# Mutating a minibinder against an integration host factor-like protein

The target was an integration host factor-like helix-two turn-helix domain-containing protein from Zhihengliuella, possibly a single domain of it. Its binding site comprised the N-terminal tail, an arginine-rich helical stretch and several more distant residues.

Target sequence: MVLKSLSDEDRAQARAKALRSRTRRAEIKESFRTGNISIGEVLDLAATDEAVGRLRVADLLEAVPGVGHVRAAALMERLGISANRRVRGLGRKQQAALKDHFS

Starting 94-residue minibinder: QLDEEEKEAFEYLESVIVHYKKNKNNEEYQIKLLKEFLEMAQIVADDFDIDNEEVIKKAHELKKELRKLKFSKEQKELYYKIIEIFKKILSKRQ

Here is the predicted structure of the unmutated complex.
Amino acid sequence: MVLKSLSDEDRAQARAKALRSRTRRAEIKESFRTGNISIGEVLDLAATDEAVGRLRVADLLEAVPGVGHVRAAALMERLGISANRRVRGLGRKQQAALKDHFS
Amino acid sequence: QLDEEEKEAFEYLESVIVHYKKNKNNEEYQIKLLKEFLEMAQIVADDFDIDNEEVIKKAHELKKELRKLKFSKEQKELYYKIIEIFKKILSKRQ
């Protein structure tokens, strides 16, 4: 295996980027969990915020109190959303179905 | 199969291994590198698609590279935490 090598500066920048993206996703999940933002607002943010767009749909659903892995997976299956789907990868019909579910 | 964030994370992890190997005479720096590795490995386990075959392939390759390294007594605690994360990634439980 040929391993990639980055300078210390490039590694620091990559780390900072990854941590910012993770923090942003956690903030959005928490806001959704508490009801501070709606599913529609998450979907709108994903259009312009790459960190939000990379959120896994399963992870977002599992942020909802009372919705664990089993319930999130069942909802995604019912709506035809693959297990590894990211928010940015949702089609228009799937977005509408999610909005209807949470309405 | 790997999106840009996944590709960047695995490149980061590879680079940490390269620098670990290049700095055999600086144990304190090696500990810093292992802490960075642990942190990014946790991000992969928490945020990335562990059902993705390419993510699994990359994780397996990195685990093999980690097992080739030598660790001091203090470094082994970090190594064991890192290996536990890779075991979770590689278990393929859905």

All structures and binding effects were computed, not measured. Each variant was built on, and compared with, the best design so far, called the current lead. Mutated residues always belong to the binder.

## Ser15Asp

The first variant put aspartate in place of Ser15, which lay against target residues Lys4 to Leu6 and Arg11. Predicted affinity was essentially unchanged. Aspartate added a salt bridge to Arg11 and a hydrogen bond to Ser5, gains perhaps offset by the cost of shielding a charge from water. Serine stayed.

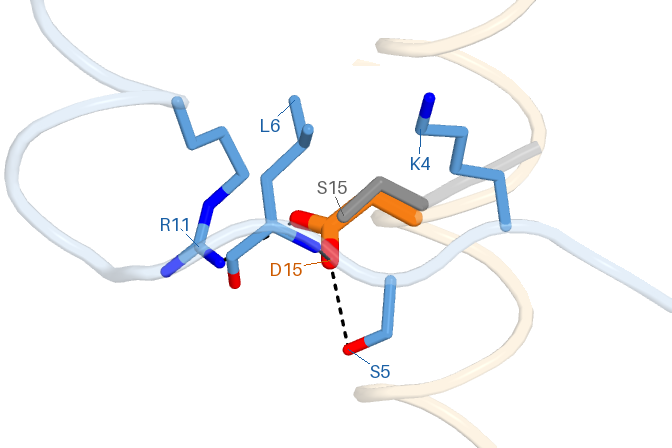
Ser15Asp beside target Lys4, Ser5, Leu6 and Arg11, with the old side chain gray, the new one orange and target residues blue. Only one of the repeated predictions is pictured each time, with dashes for its possible hydrogen bonds; a bond that most other predictions lack is treated as absent in the text.

## Gln42Met

Methionine went in place of Gln42, which only grazed target Arg22. Modelled affinity held. Methionine made equally little contact and was not kept.

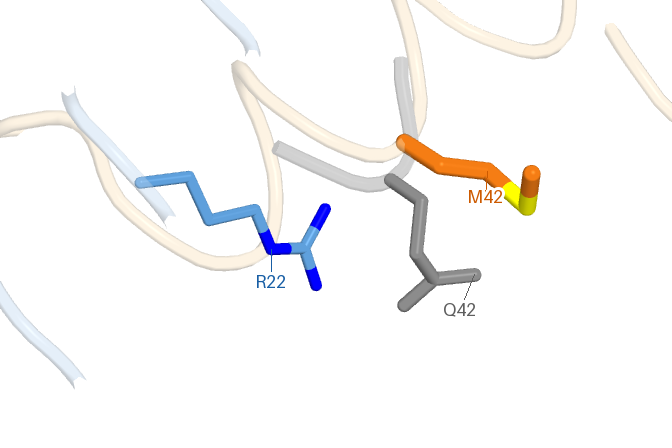
Gln42Met near target Arg22.

## Tyr12Val and Gln42Asp

This variant had valine in place of Tyr12, which rested on target Arg11, Ala14 and Arg15, and aspartate in place of Gln42, near target Arg22. Predicted affinity went up, and the variant became the current lead.

Valine touched only Arg11, while Asp42 formed a backbone hydrogen bond with Arg22, and binder Tyr29 reached target Asp8. Less bulk may have let the helices settle differently, and an acid suits an arginine neighbor, but neither mutation was tested alone.

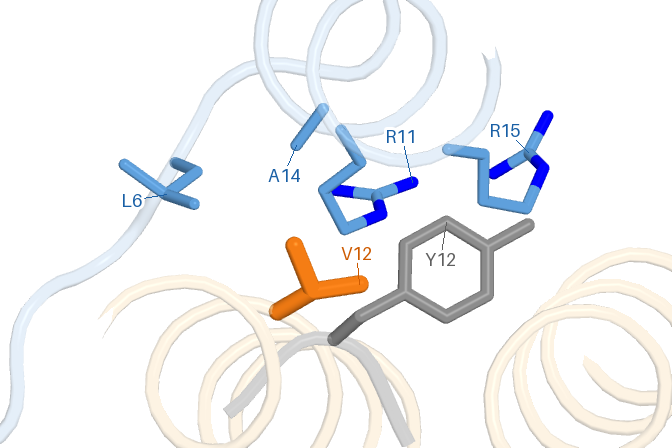
Tyr12Val with target Leu6, Arg11, Ala14 and Arg15.

## Glu5Ala

Alanine went in place of Glu5, which bridged to target Arg25 and Arg54 and hydrogen-bonded to Ser21, but also sat near target Glu50. The mutation improved predicted binding and was carried forward.

Alanine still touched Arg54, and binder Asp47 now packed there too. Relief of repulsion from Glu50, together with alanine's preference for helices, may have outweighed the lost salt bridges.

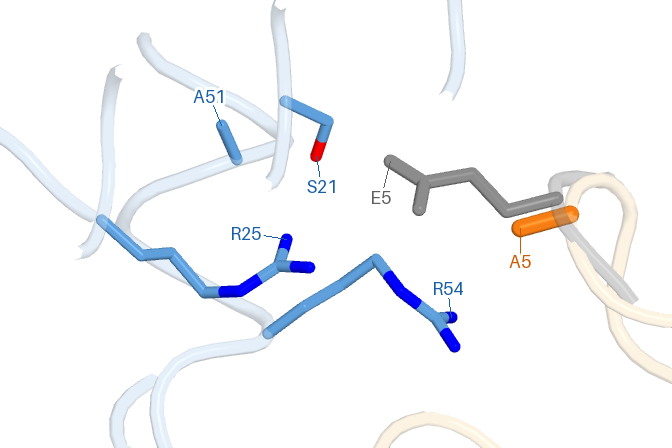
Glu5Ala with target Ser21, Arg25, Ala51 and Arg54.

## Ala5Ser and Glu36Ser

Serine went in place of both Ala5, which touched target Arg54, and Glu36, which paired with target Arg11 and Arg15. Swapped into the current lead, the pair impaired modelled binding and was dropped. Ser5 kept its contact, but Ser36 offered just a hydrogen bond to Arg15. The lost charge pairing was a plausible cause, though Ser5 may have contributed.

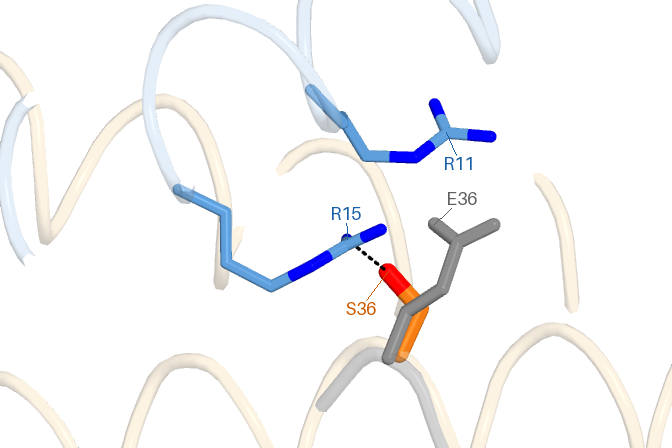
Glu36Ser with target Arg11 and Arg15.

## Glu61Pro

Proline went in place of Glu61, a third-helix residue resting on target Met1. The predicted interaction was disfavored, so glutamate stayed. The Met1 contact survived, but proline lacks the backbone hydrogen that a helix needs and may have distorted this one.

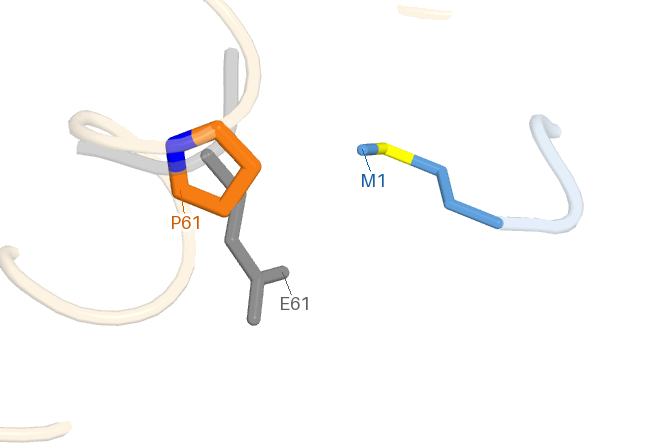
Glu61Pro beside target Met1.

## Glu11Arg and Phe48Trp

This variant carried arginine in place of Glu11, a salt-bridge partner of target Lys4, and tryptophan in place of Phe48, which made a backbone hydrogen bond with target Arg56. Computed affinity was about the same, and neither was retained. Arg11 of the binder packed on target Leu6, and tryptophan preserved the backbone bond. A new bridge from binder Asp47 to target Arg86 may have compensated for losing Lys4.

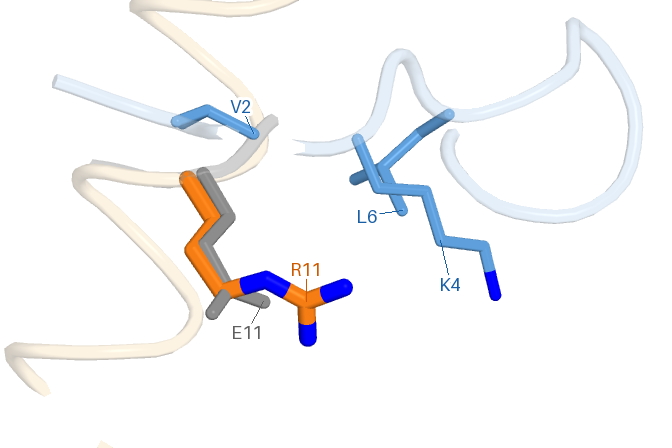
Glu11Arg with target Val2, Lys4 and Leu6.

## Glu14Ile and Asp42Glu

Isoleucine went in place of Glu14, which packed on target Met1 and Val2, and glutamate in place of Asp42, which in the current lead bridged to target Arg22. Predicted affinity fell sharply, and the pair was discarded. Isoleucine made no lasting contact, and glutamate merely brushed Arg22. Either loss could have mattered, since even a charge-preserving mutation alters reach.

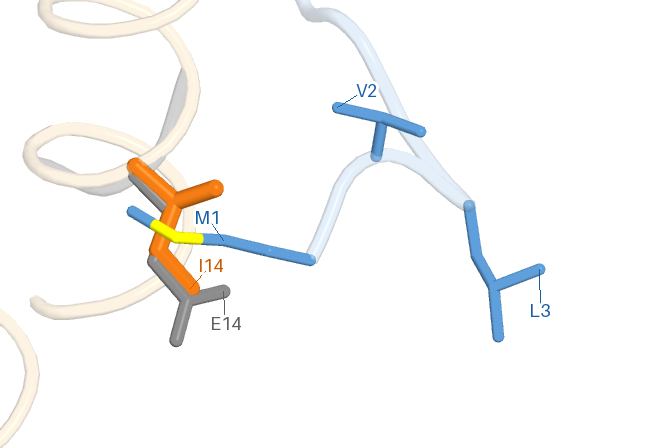
Glu14Ile with target Met1, Val2 and Leu3.

## Ala5Leu and Glu65Asp

Next came leucine in place of Ala5, against target Arg54, and aspartate in place of Glu65, against target Met1. Modelled affinity held steady, as did the current lead. Leucine still packed on Arg54, while aspartate lost Met1. Position 5 apparently had room for more bulk, and the contact at 65 seemed dispensable.

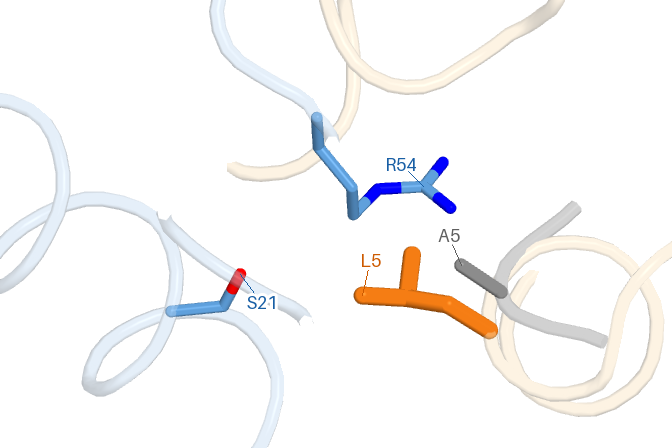
Ala5Leu with target Ser21 and Arg54.

## Glu14Asp and Ser15Glu

Aspartate went in place of Glu14, on target Met1 and Val2, and glutamate in place of Ser15, on target Ser5, Leu6 and Arg11. The variant greatly reduced predicted binding and was set aside.

The binder shifted on the target. Asp14 lost hold of the tail, while Glu15 hydrogen-bonded to Ser5 and Leu6 but left Arg11. Both variants lacking Glu14 had fared badly, suggesting that it mattered, although each carried a second mutation.

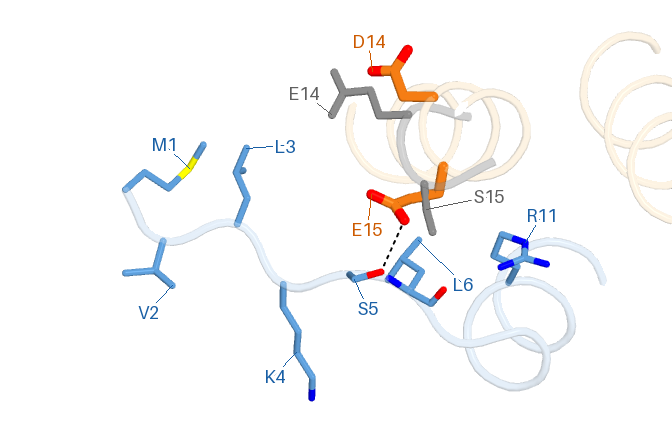
Ser15Glu and Glu14Asp with target Met1 through Leu6 and Arg11.

## Asp3Glu and Glu36Arg

Glutamate went in place of Asp3, which bridged to target Arg54 and Arg88, and arginine in place of Glu36, which bridged to target Arg11 and Arg15. These mutations severely impaired modelled binding and were dropped. No reliable bound arrangement emerged, so contacts could not be assigned. Repulsion from an arginine facing two others was a likely contributor.

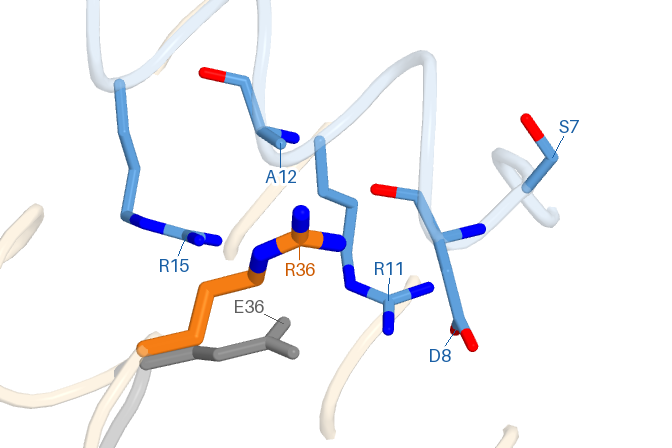
Glu36Arg, with the variant overlaid on the earlier design's pose, near target Ser7, Asp8, Arg11, Ala12 and Arg15.

## Tyr29Met and Asp51Ser

This variant had methionine in place of Tyr29, which packed and hydrogen-bonded against target Asp8, and serine in place of Asp51, which hydrogen-bonded to target Asn84. The predicted interaction was largely unaffected, and the current lead stood. Both hydrogen bonds disappeared, suggesting that they contributed little or that a new one, from binder His19 to target Arg11, compensated.

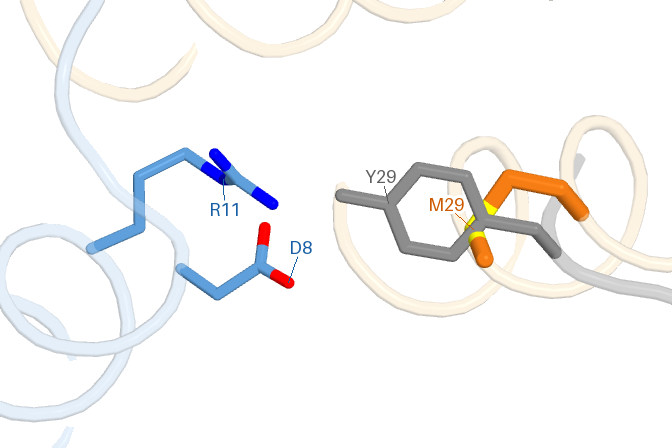
Tyr29Met with target Asp8 and Arg11.

## His19Glu and Asp47Trp

Glutamate went in place of His19, which hydrogen-bonded to target Ser5 and Leu6, and tryptophan in place of Asp47, which bridged to target Arg25 and contacted Arg54 and Arg86. Computed affinity was reduced, and neither was kept. Glutamate barely reached the target. Tryptophan lay against Arg25 and Arg54, but that packing may have been a poor substitute for a salt bridge.

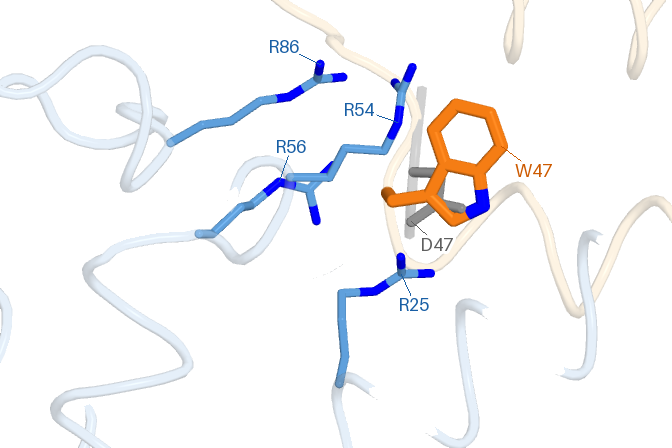
Asp47Trp with target Arg25, Arg54, Arg56 and Arg86.

## Tyr29Ile and Glu61Gln

Isoleucine went in place of Tyr29, on target Asp8, and glutamine in place of Glu61, on target Met1. Predicted affinity decreased, so the pair was discarded. Isoleucine lost Asp8, while glutamine kept Met1. The Met29 variant had lost Asp8 without penalty, so isoleucine's branched shape or the missing charge at 61 may have been responsible.

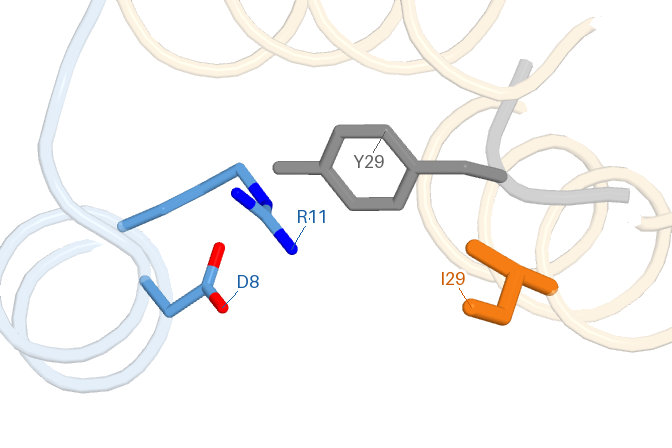
Tyr29Ile with target Asp8 and Arg11.

## His19Gln

Glutamine went in place of His19, the hydrogen-bond partner of target Ser5 and the Leu6 backbone. Modelled affinity stayed level, and histidine remained. Glutamine kept only the Ser5 bond, which apparently sufficed.

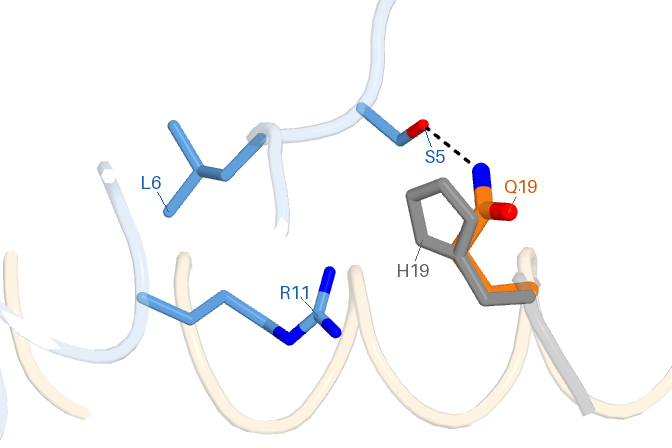
His19Gln with target Ser5, Leu6 and Arg11.

## Lys24Pro

Proline went in place of Lys24, a loop residue with no sustained target contact. The mutation greatly weakened predicted binding and was dropped. Proline made no contact either, yet binder Asp3 lost target Arg88, and binder Tyr29 no longer packed on target Asp8. A constrained loop may have repositioned the helices on either side.

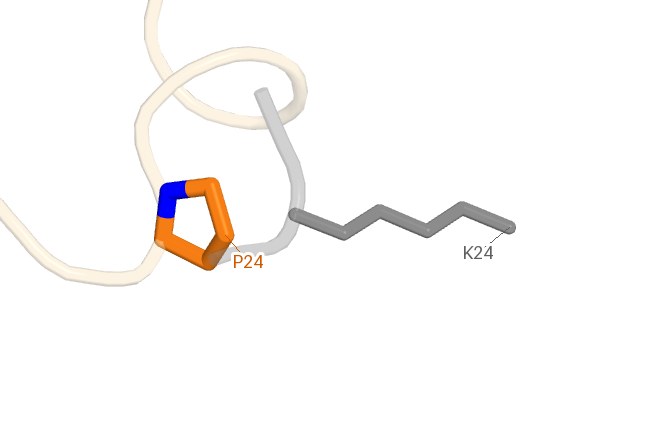
Lys24Pro, with no target residue near enough to draw.

## His19Arg

Arginine went in place of His19, which bonded to target Ser5 and Leu6. The mutation made little difference to computed binding and was not adopted. Arginine kept the Leu6 backbone bond despite approaching the like-charged target Arg11, suggesting again that one hydrogen bond was enough.

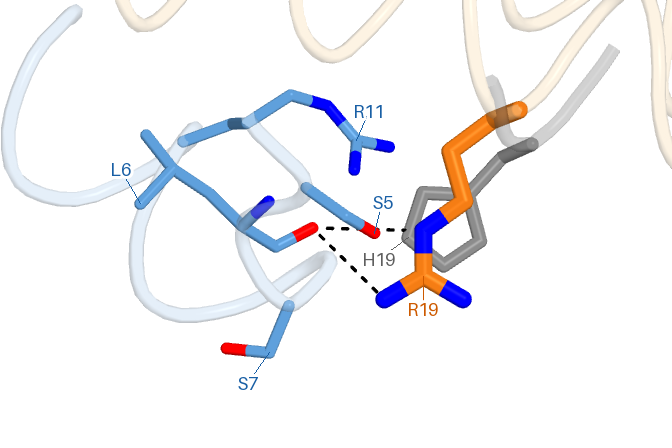
His19Arg with target Ser5, Leu6, Ser7 and Arg11.

## Asp3Gly

Glycine went in place of Asp3, which paired with target Arg54 and Arg88. The predicted interaction was disfavored, so aspartate stayed. Glycine made no stable contact, and binder Ala5 and Asp47 stopped packing on Arg54. Asp3 probably anchored this end of the interface.

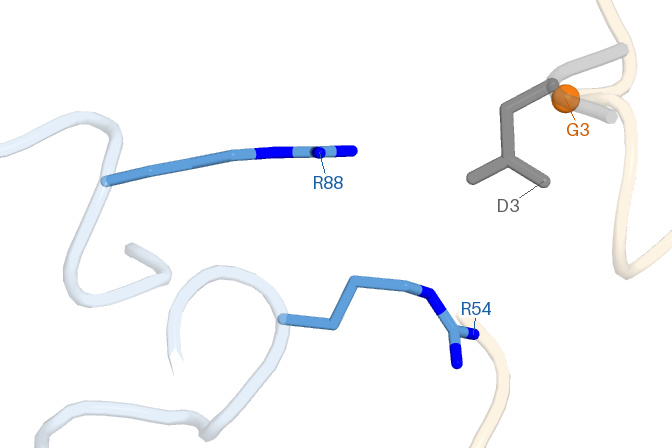
Asp3Gly with target Arg54 and Arg88.

## The resulting design

The best design carried alanine in place of Glu5, valine in place of Tyr12 and aspartate in place of Gln42. Its interface was confidently modelled, and its predicted binding was far better than that of the starting design.

Final sequence: QLDEAEKEAFEVLESVIVHYKKNKNNEEYQIKLLKEFLEMADIVADDFDIDNEEVIKKAHELKKELRKLKFSKEQKELYYKIIEIFKKILSKRQ

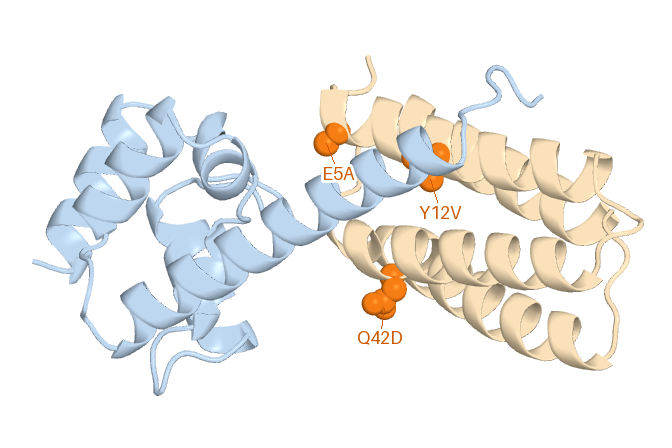
The whole final complex, with the target pale blue, the binder pale orange and side chains differing from the start as orange spheres.

## What this target wants from a binder

The predictions favored acidic side chains placed to meet the target's arginines. The clearest case was binder Asp3, facing Arg54 and Arg88. Paired mutations also pointed to Glu36 facing Arg11 and Arg15, Asp42 facing Arg22, and Asp47 facing Arg25, as well as Glu14 along the target's tail.

Acid was not favored everywhere. Binder position 5, near target Glu50, did better with alanine and appeared to accept leucine. Valine at 12 was favored in combination with Asp42. Position 15 accepted serine or aspartate, and position 19 accepted histidine, glutamine or arginine.

The predictions argued against proline at 24 or 61 and glycine at 3. Less certainly, they also argued against removing the negative charge at 36 or 47, or changing side-chain length at 14 or 42.